The binder covers a patch of helices and loops on a rhodanese-like domain-containing protein from Paracoccaceae, where arginines flank a hydrophobic surface.

Target sequence: MKKRVLAVATLFLMSIAAAWAETPILSAPDAKQQIEAGELILLDIRTPQEWRETGLAKGAWPVSMHSRDFGTRLQAILAVYPPEQIALICAVGGRTGRVTAILEQNGIAGIVDVSEGMMGNRRGPGWIKRGLDVVTLDEAQAAYDDASANW

Starting minibinder: MLVELSEEDYRRFRRAFERFAREALELLARGVPDEEVLERAYASMDKSGDPDEGRAYFFLNFYLEALAR

The two are predicted to dock like this:
């Protein structure tokens, strides 16, 4: 007998169409362009300490995967935006690679990985070294609060 | 979200979640902050490379949030 896990949303059918799609990856500059065009939202899933140390990408929302409320916040965002309009960024791509894989395994495909991260890796120098705009945590939090006010 | 799991997948998920929950509760009882508890769980899941542990990590978030209410 199969058991249902109630904390996982009923988006399973939408994921079937993505069975032949790889995890979408964007470079930091391409993510910036899509954010500015209003076509993509960006979640910074790092810790609050990392946000304070470096700032966040301009346009990113502070949604830490190391917080109790990560799942609840992600569910709320998925209720408003399709996975293909949601991108994740972390420091060096390890965490976003893991999170996108887990979501795909649980029927949520299409979430975009800004895989070079804030700090860079073999895929690219990262948001900061590329000289792309960075904002403070307070600025990013205010933008997230404003965007989510009418949800 | 509802995800259907086979009985075998469910048993593996349940075993992993029970381990995460037990370890998290032990740390919380010792006064370890929530963020550190979840950082440790992530590190354990990442080190294992086991996809069933990833699912359990997500359910740990919901479990800890429910306990805080």
């Amino acid at each position: 007998m199969k058991k249902r896990v109630l904390a996982v949303a009923t988006l399973f059918l939408m994921s079937i169409a993505a069975a032949w799609a790889e995890t979408p990856i964007l470079s930091a500059p391409d993510a910036k362009q899509q954010i500015e065009a209003g076509e993509l939202i960006l979640l910074d899933i790092r810790t609050p300490q990392e946000w304070r140390e470096t700032g966040l990408a301009k346009g990113a929302w502070p949604v830490s995967m190391h917080s109790r409320d990560f799942g609840t916040r992600l569910q709320a965002i998925l209720a408003v935006y399709p996975p293909e309009q949601i991108a994740l960024i972390c420091a060096v791509g390890g965490r976003t690679g893991r999170v996108t894989a887990i979501l795909e395994q649980n029927g949520i495909a299409g979430i975009v990985d800004v895989s070079e991260g804030m700090m860079g890796n073999r895929r690219g120098p990262g948001w900061i070294k590329r000289g792309l705009d960075v904002v403070t945590l307070d600025e990013a939090q205010a933008a997230y609060d404003d965007a989510s006010a009418n949800w | 979200m509802l995800v259907e799991l086979s009985e075998e997948d469910y048993r593996r998920f349940r075993r992993a979640f029970e381990r995460f929950a037990r370890e998290a509760l032990e740390l919380l009882a010792r006064g370890v902050p929530d963020e550190e508890v979840l950082e440790r769980a992530y590190a354990s899941m990442d080190k294992s490379g086991d996809p069933d542990e990833g699912r359990a990590y997500f359910f740990l978030n919901f479990y800890l949030e429910a306990l805080a209410r």

All structures and outcomes here are computed predictions about the interface, not measurements. Each trial makes replacements in the baseline, the best binder so far.

## Trial 1

Binder Leu64 packs against target Arg68 and hydrogen-bonds to it through its own backbone; Leu2 and Glu7 graze the target's N-terminal stretch. Do leucine 2 to valine, glutamate 7 to methionine and leucine 64 to lysine cost any binding?

Result: Yes, predicted binding falls sharply, with no reliable pose. Lys64 may repel target Arg68.

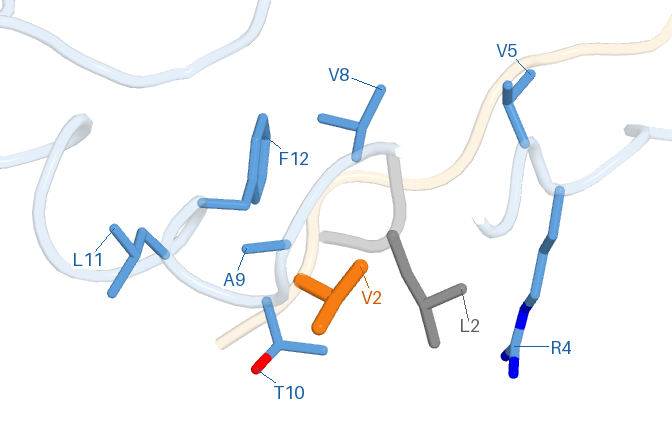
Leucine 2 to valine (old side chain gray, new orange), with target residues including Arg4 and Val5 in blue. Dashes in these pictures mark polar contacts in a single prediction; only those that persist from model to model count as bonds in the text.

## Trial 2

Tyr10 touches target Lys3, Phe62 touches target Gly71, and Val37 has no steady partner. What is expected from tyrosine 10 to phenylalanine, valine 37 to isoleucine and phenylalanine 62 to tyrosine?

Result: Expected to enhance binding; this becomes the baseline. Tyr62 hydrogen-bonds to target Gln75 and the Gly71 backbone, and Phe10 adds target Val5. The new hydroxyl may help outweigh hydrogen bonds lost at binder Asn61 and Leu64.

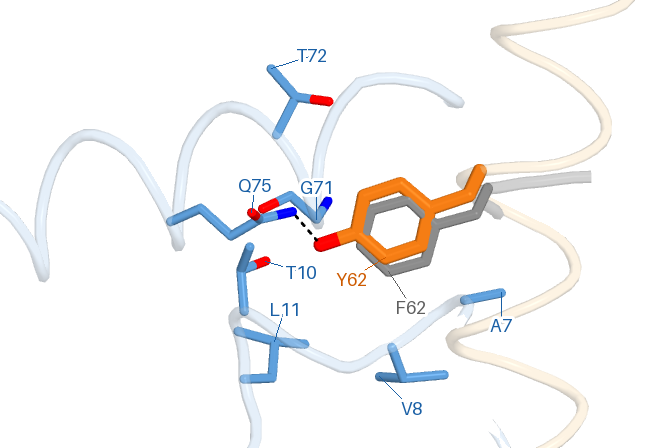
Phenylalanine 62 to tyrosine, with target Gly71 and Gln75.

## Trial 3

Asp46 forms a salt bridge with target Arg98; Glu65 lies against target Arg68 and Asp69 and hydrogen-bonds to Thr72. Is aspartate 46 to glutamate with glutamate 65 to arginine better, worse or a tie?

Result: Predicted far worse, without a dependable pose. Reversing a charge beside target Arg68 is a plausible cause.

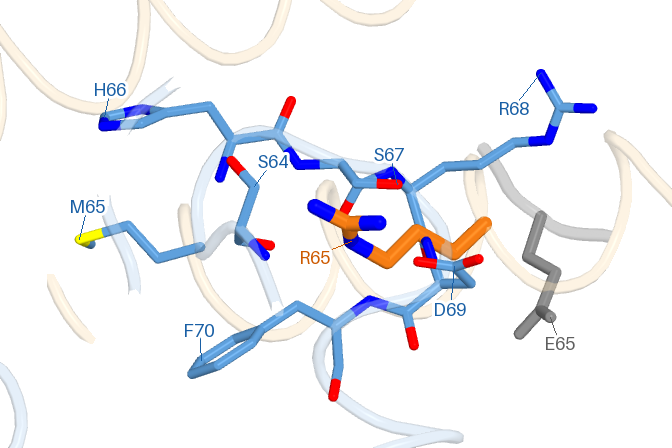
Glutamate 65 to arginine, with target Arg68 and Asp69.

## Trial 4

Tyr42 rests on target Met65, His66, Arg95 and Arg98, and binder Ala68 on target Arg68. Do tyrosine 42 to asparagine and alanine 68 to isoleucine leave binding unchanged?

Result: No, modelled binding drops steeply and placement becomes uncertain. Asparagine probably cannot cover the tyrosine's broad footprint.

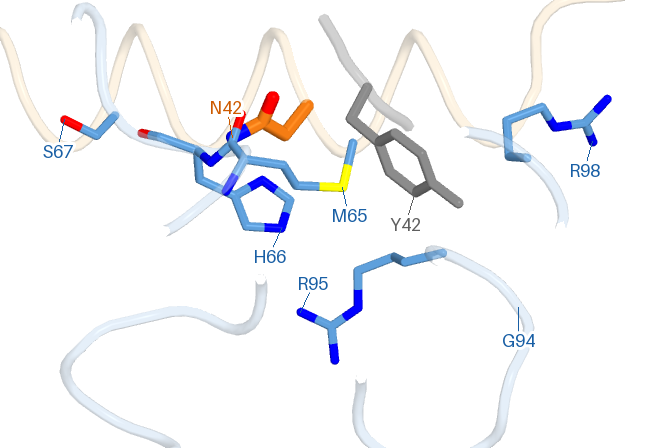
Tyrosine 42 to asparagine, with target Met65 and Arg95.

## Trial 5

Met1 touches target Met14, and Leu2 touches target Leu6. Do methionine 1 to threonine and leucine 2 to tryptophan cost anything?

Result: Yes, much predicted binding is lost, and no trustworthy pose emerges. These peripheral contacts do not explain so large an effect.

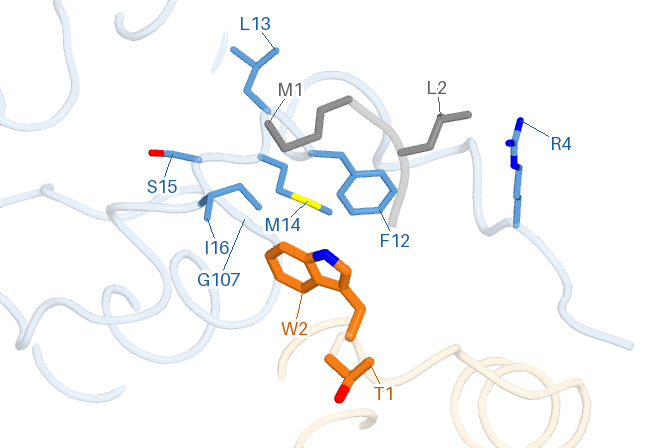
Methionine 1 to threonine and leucine 2 to tryptophan, with target Leu13 and Met14.

## Trial 6

Val3 meets target Asn106, Leu64 skims target Arg68, and Glu65 hydrogen-bonds to target Thr72. What should valine 3 to glutamate, leucine 64 to glutamine and glutamate 65 to aspartate do?

Result: Expected to diminish binding greatly, leaving the pose unresolved. Asp65 keeps the charge but may fall short of target Thr72.

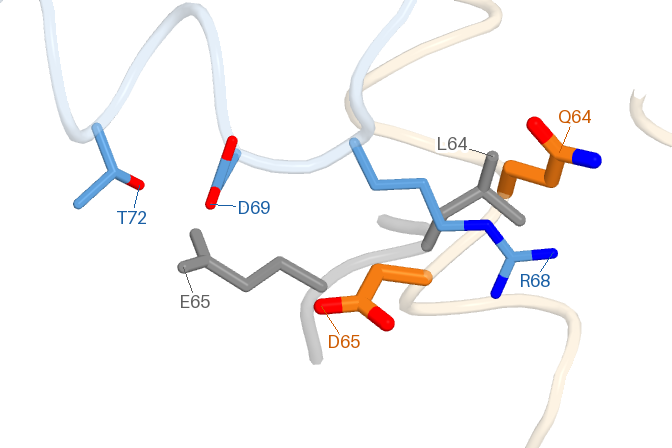
Glutamate 65 to aspartate and leucine 64 to glutamine, with target Arg68 and Thr72.

## Trial 7

Val3 contacts target Asn106; Glu35 contacts target Pro48 and His66. Better, worse or tie for valine 3 to isoleucine with glutamate 35 to tyrosine?

Result: Predicted worse. Ile3 touches target Leu13 instead, while Tyr35 keeps the same partners. Binder Met45 loses target Arg98, which may contribute.

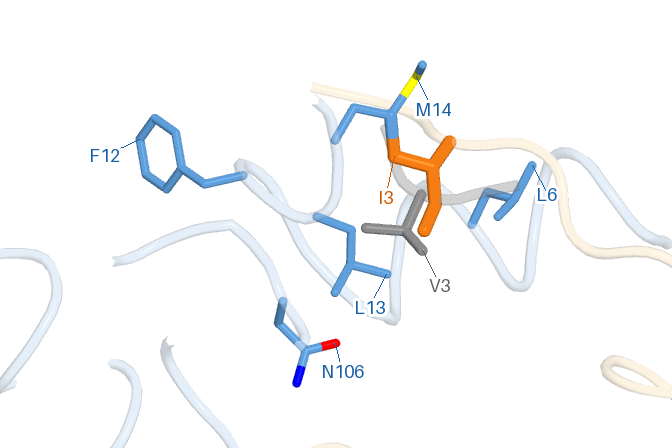
Valine 3 to isoleucine, with target Leu13 and Asn106.

## Trial 8

Glu4 pairs with target Arg4, while Glu35 and Tyr42 share target His66. Is binding unchanged by glutamate 4 to proline, glutamate 35 to lysine and tyrosine 42 to aspartate?

Result: No, computed binding goes far down, with no credible pose. Removing the tyrosine ring is again a suspect.

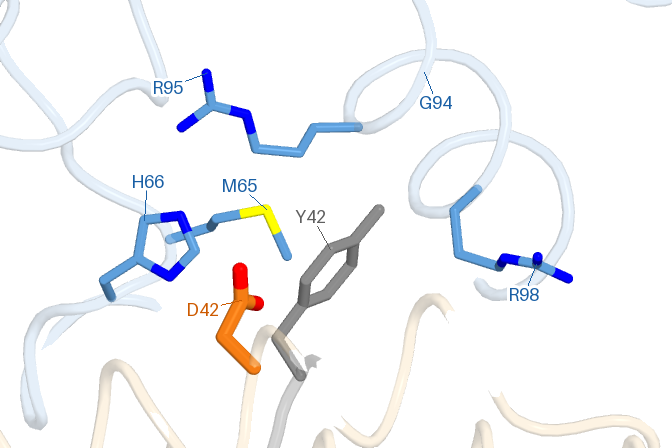
Tyrosine 42 to aspartate, with target Arg95 and Arg98.

## Trial 9

Leu2 leans on target Leu6, and Glu39 on target His66. Is there a cost to leucine 2 to tyrosine with glutamate 39 to aspartate?

Result: Yes, predicted binding weakens. Asp39 gains a hydrogen bond to target His66, but binder Tyr42 loses that residue and Tyr2 finds no lasting partner. These mixed changes leave the cause unclear.

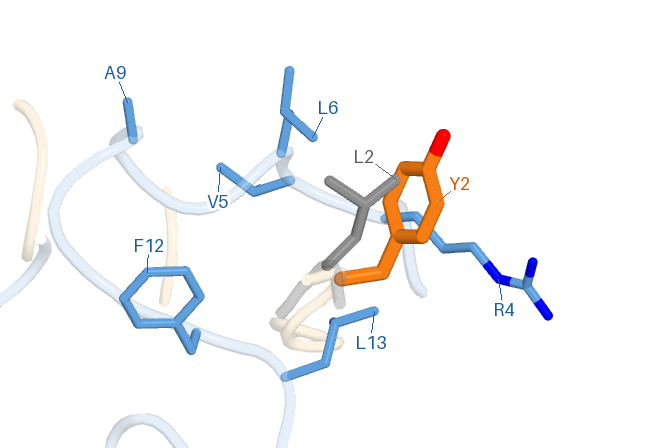
Leucine 2 to tyrosine, with target Val5 and Leu6.

## Trial 10

Leu2 touches target Leu6, and Glu7 brushes target Met1. What is expected from leucine 2 to arginine and glutamate 7 to arginine?

Result: Expected to have essentially no effect; the baseline stays. Neither arginine holds a contact and binder Glu4 loses its salt bridge, suggesting these N-terminal interactions are dispensable.

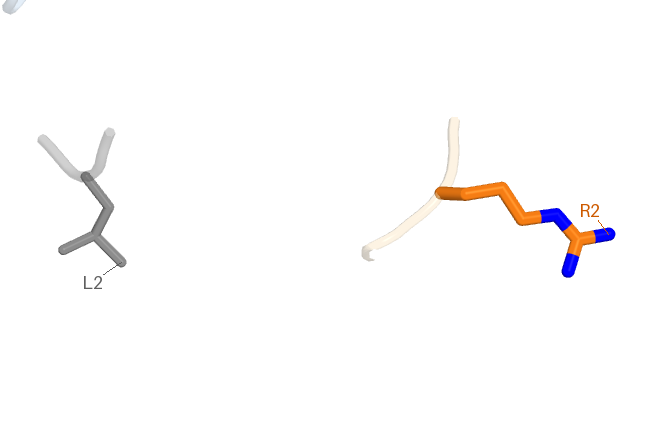
Leucine 2 to arginine, with no target residue close enough to draw.

## Trial 11

Val3 sits against target Asn106, while Phe13 has no regular target contact. How does valine 3 to methionine with phenylalanine 13 to leucine rate?

Result: A predicted tie, so neither is kept. Neither new residue engages the target steadily. The pose shifts, and new hydrogen bonds from binder Arg55 and Asn61 to the target backbone may offset lost contacts.

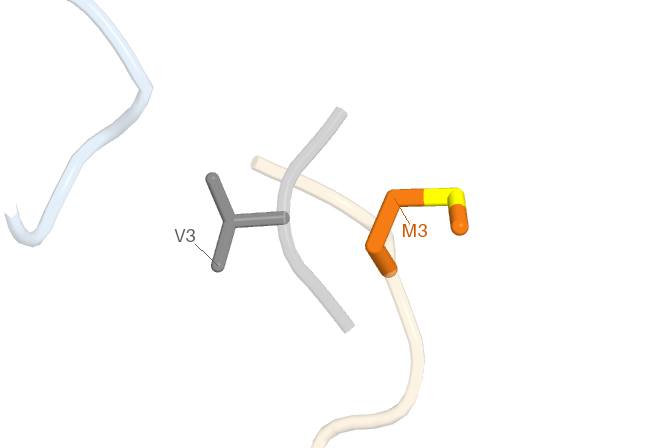
Valine 3 to methionine, with no target residue nearby.

## Trial 12

Phe10 contacts target Lys3 and Val5; Tyr42 spans target Met65, His66, Arg95 and Arg98. Do phenylalanine 10 to valine and tyrosine 42 to phenylalanine leave binding unchanged?

Result: No, predicted binding goes down. Val10 disengages, Phe42 loses target His66, and binder Asp46 loses its backbone hydrogen bond to target Arg98. Either the missing ring at 10 or the missing hydroxyl at 42 could be responsible.

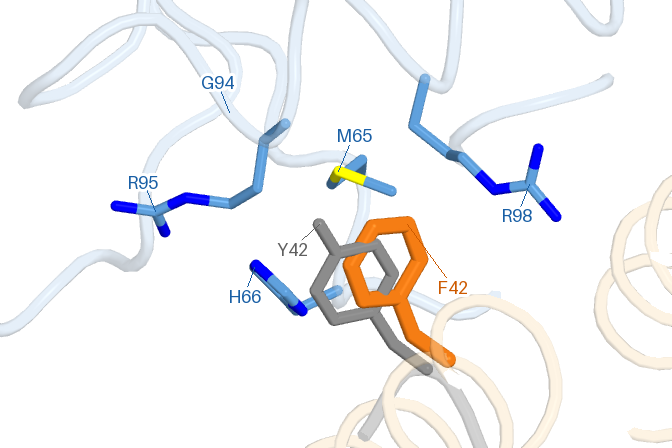
Tyrosine 42 to phenylalanine, with target His66 and Arg98.

## Trial 13

Val3 meets target Asn106, Asp46 pairs with target Arg98, and Tyr57 hydrogen-bonds to the target's Met65 backbone. Do valine 3 to tyrosine, aspartate 46 to glutamate and tyrosine 57 to glutamine cost binding?

Result: Yes, the predicted loss is large and the pose uncertain. Losing Tyr57's packing or lengthening the acid at 46 may spoil the fit.

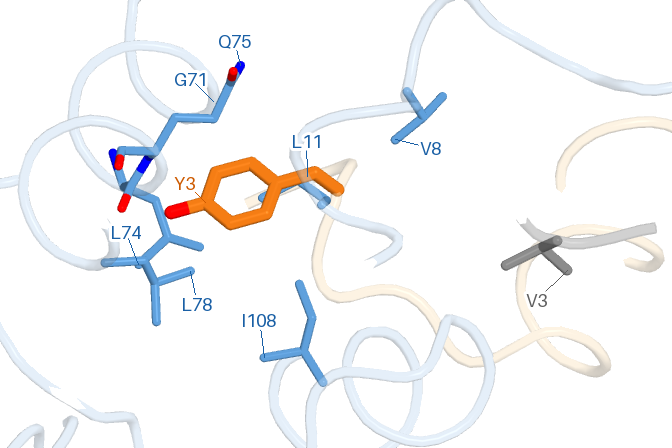
Valine 3 to tyrosine, with target Leu74 and Ile108.

## Trial 14

Asp34 forms a salt bridge with target Arg68, and Pro51 grazes target Gln105. What should follow from aspartate 34 to glutamine and proline 51 to tyrosine?

Result: Expected to diminish binding severely, with no settled pose. Neutral glutamine cannot keep the salt bridge, and replacing proline may disturb the binder's third helix.

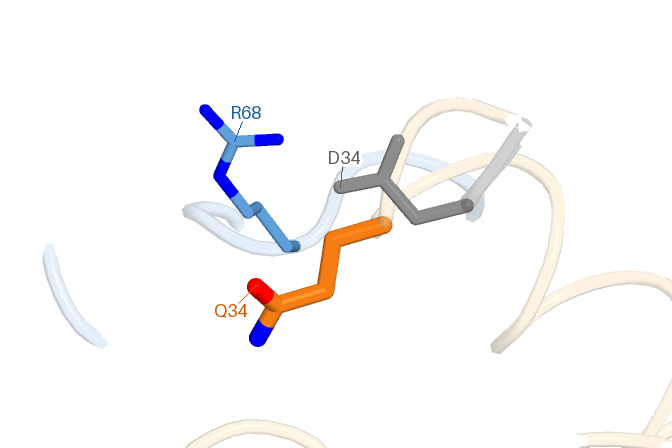
Aspartate 34 to glutamine, with target Arg68.

## Trial 15

Leu2 touches target Leu6, while Asn61 only skims target Met65, Ser67, Arg68, Phe70 and Gly71. Better, worse or tie for leucine 2 to phenylalanine with asparagine 61 to histidine?

Result: Predicted far better; this becomes the baseline. His61 hydrogen-bonds to the target's Met65 backbone and packs against Arg68 and Phe70, although binder Glu4, Leu38 and Tyr42 lose contacts. Phe2 has no steady partner, so the likelier contributor is histidine, whose polar ring both fills space and bonds.

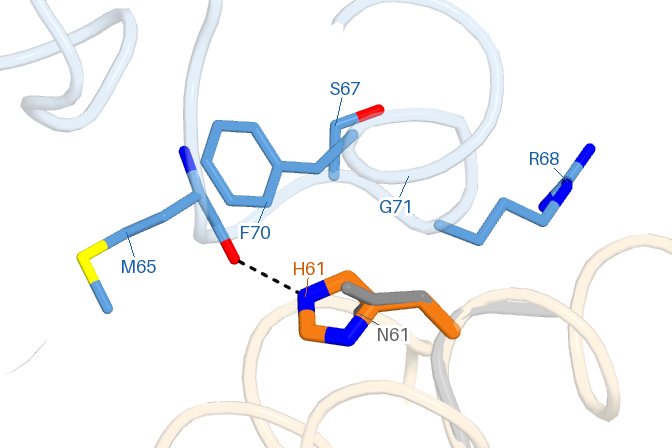
Asparagine 61 to histidine, with target Met65, Arg68 and Phe70.

## Trial 16

Binder Leu64, Glu65 and Ala68 all press on target Arg68. Is binding unchanged by leucine 64 to histidine, glutamate 65 to tyrosine and alanine 68 to tyrosine?

Result: No, modelled binding plunges and placement is unreliable. The rings may crowd an arginine that also loses a neighbouring negative charge.

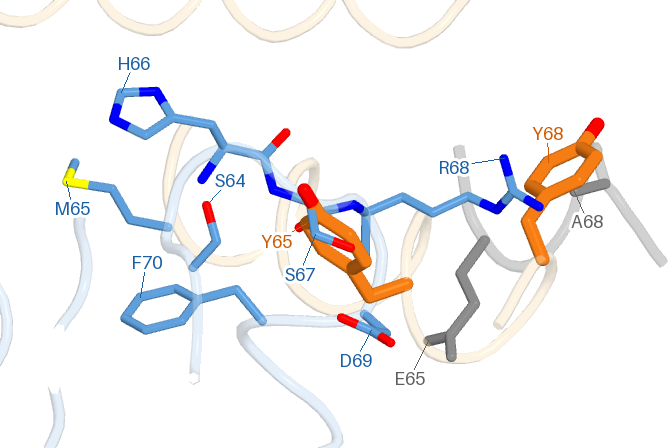
Alanine 68 to tyrosine and glutamate 65 to tyrosine, with target Arg68 and Asp69.

## Trial 17

His61 hydrogen-bonds to the target's Met65 backbone, and Glu65 to target Thr72. Do histidine 61 to aspartate and glutamate 65 to glutamine cost anything?

Result: Yes, predicted binding suffers heavily, without a convincing pose. Losing the ring at 61, the charge at 65, or both could explain it.

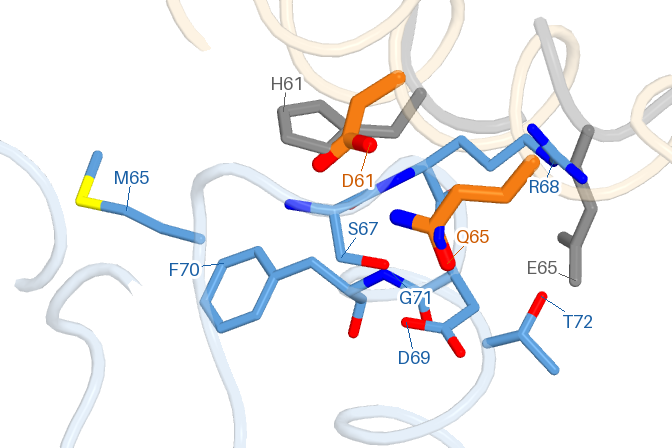
Histidine 61 to aspartate and glutamate 65 to glutamine, with target Met65, Arg68 and Thr72.

## What does this target want from a binder?

The best design comes from trial 15 and is predicted to bind far better than the start. It carries Phe10, Ile37 and Tyr62 from trial 2, plus Phe2 and His61.

Final sequence: MFVELSEEDFRRFRRAFERFAREALELLARGVPDEEILERAYASMDKSGDPDEGRAYFFLHYYLEALAR

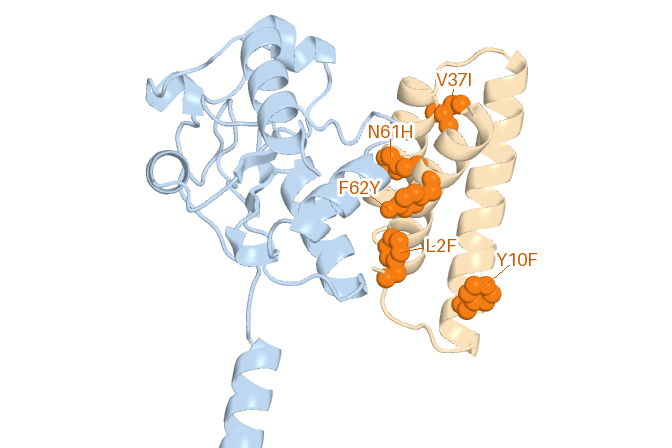
The final complex, target pale blue and binder pale orange, with changed side chains as orange spheres.

The binder's second and third helices carry the interface. Since replacements always come in groups, individual preferences are inferred.

The predictions favor rings that pack and hydrogen-bond: binder Tyr57 and His61 at the target's Met65 backbone, and Tyr62 at target Gly71 and Gln75. They also favor keeping Tyr42 against target Met65, Arg95 and Arg98. Binder Phe58, never varied, covers the target's hydrophobic Phe70, Val99, Ile102 and Leu103.

Near the target's arginines, the predictions favor acids: binder Asp34 and Glu65 at Arg68, and Asp46 at Arg98. They disfavor designs that alter these acids' charge or length, shrink Tyr42, or put positive charge or several bulky rings at binder positions 64, 65 and 68. The binder's N-terminal loop shows no consistent preference.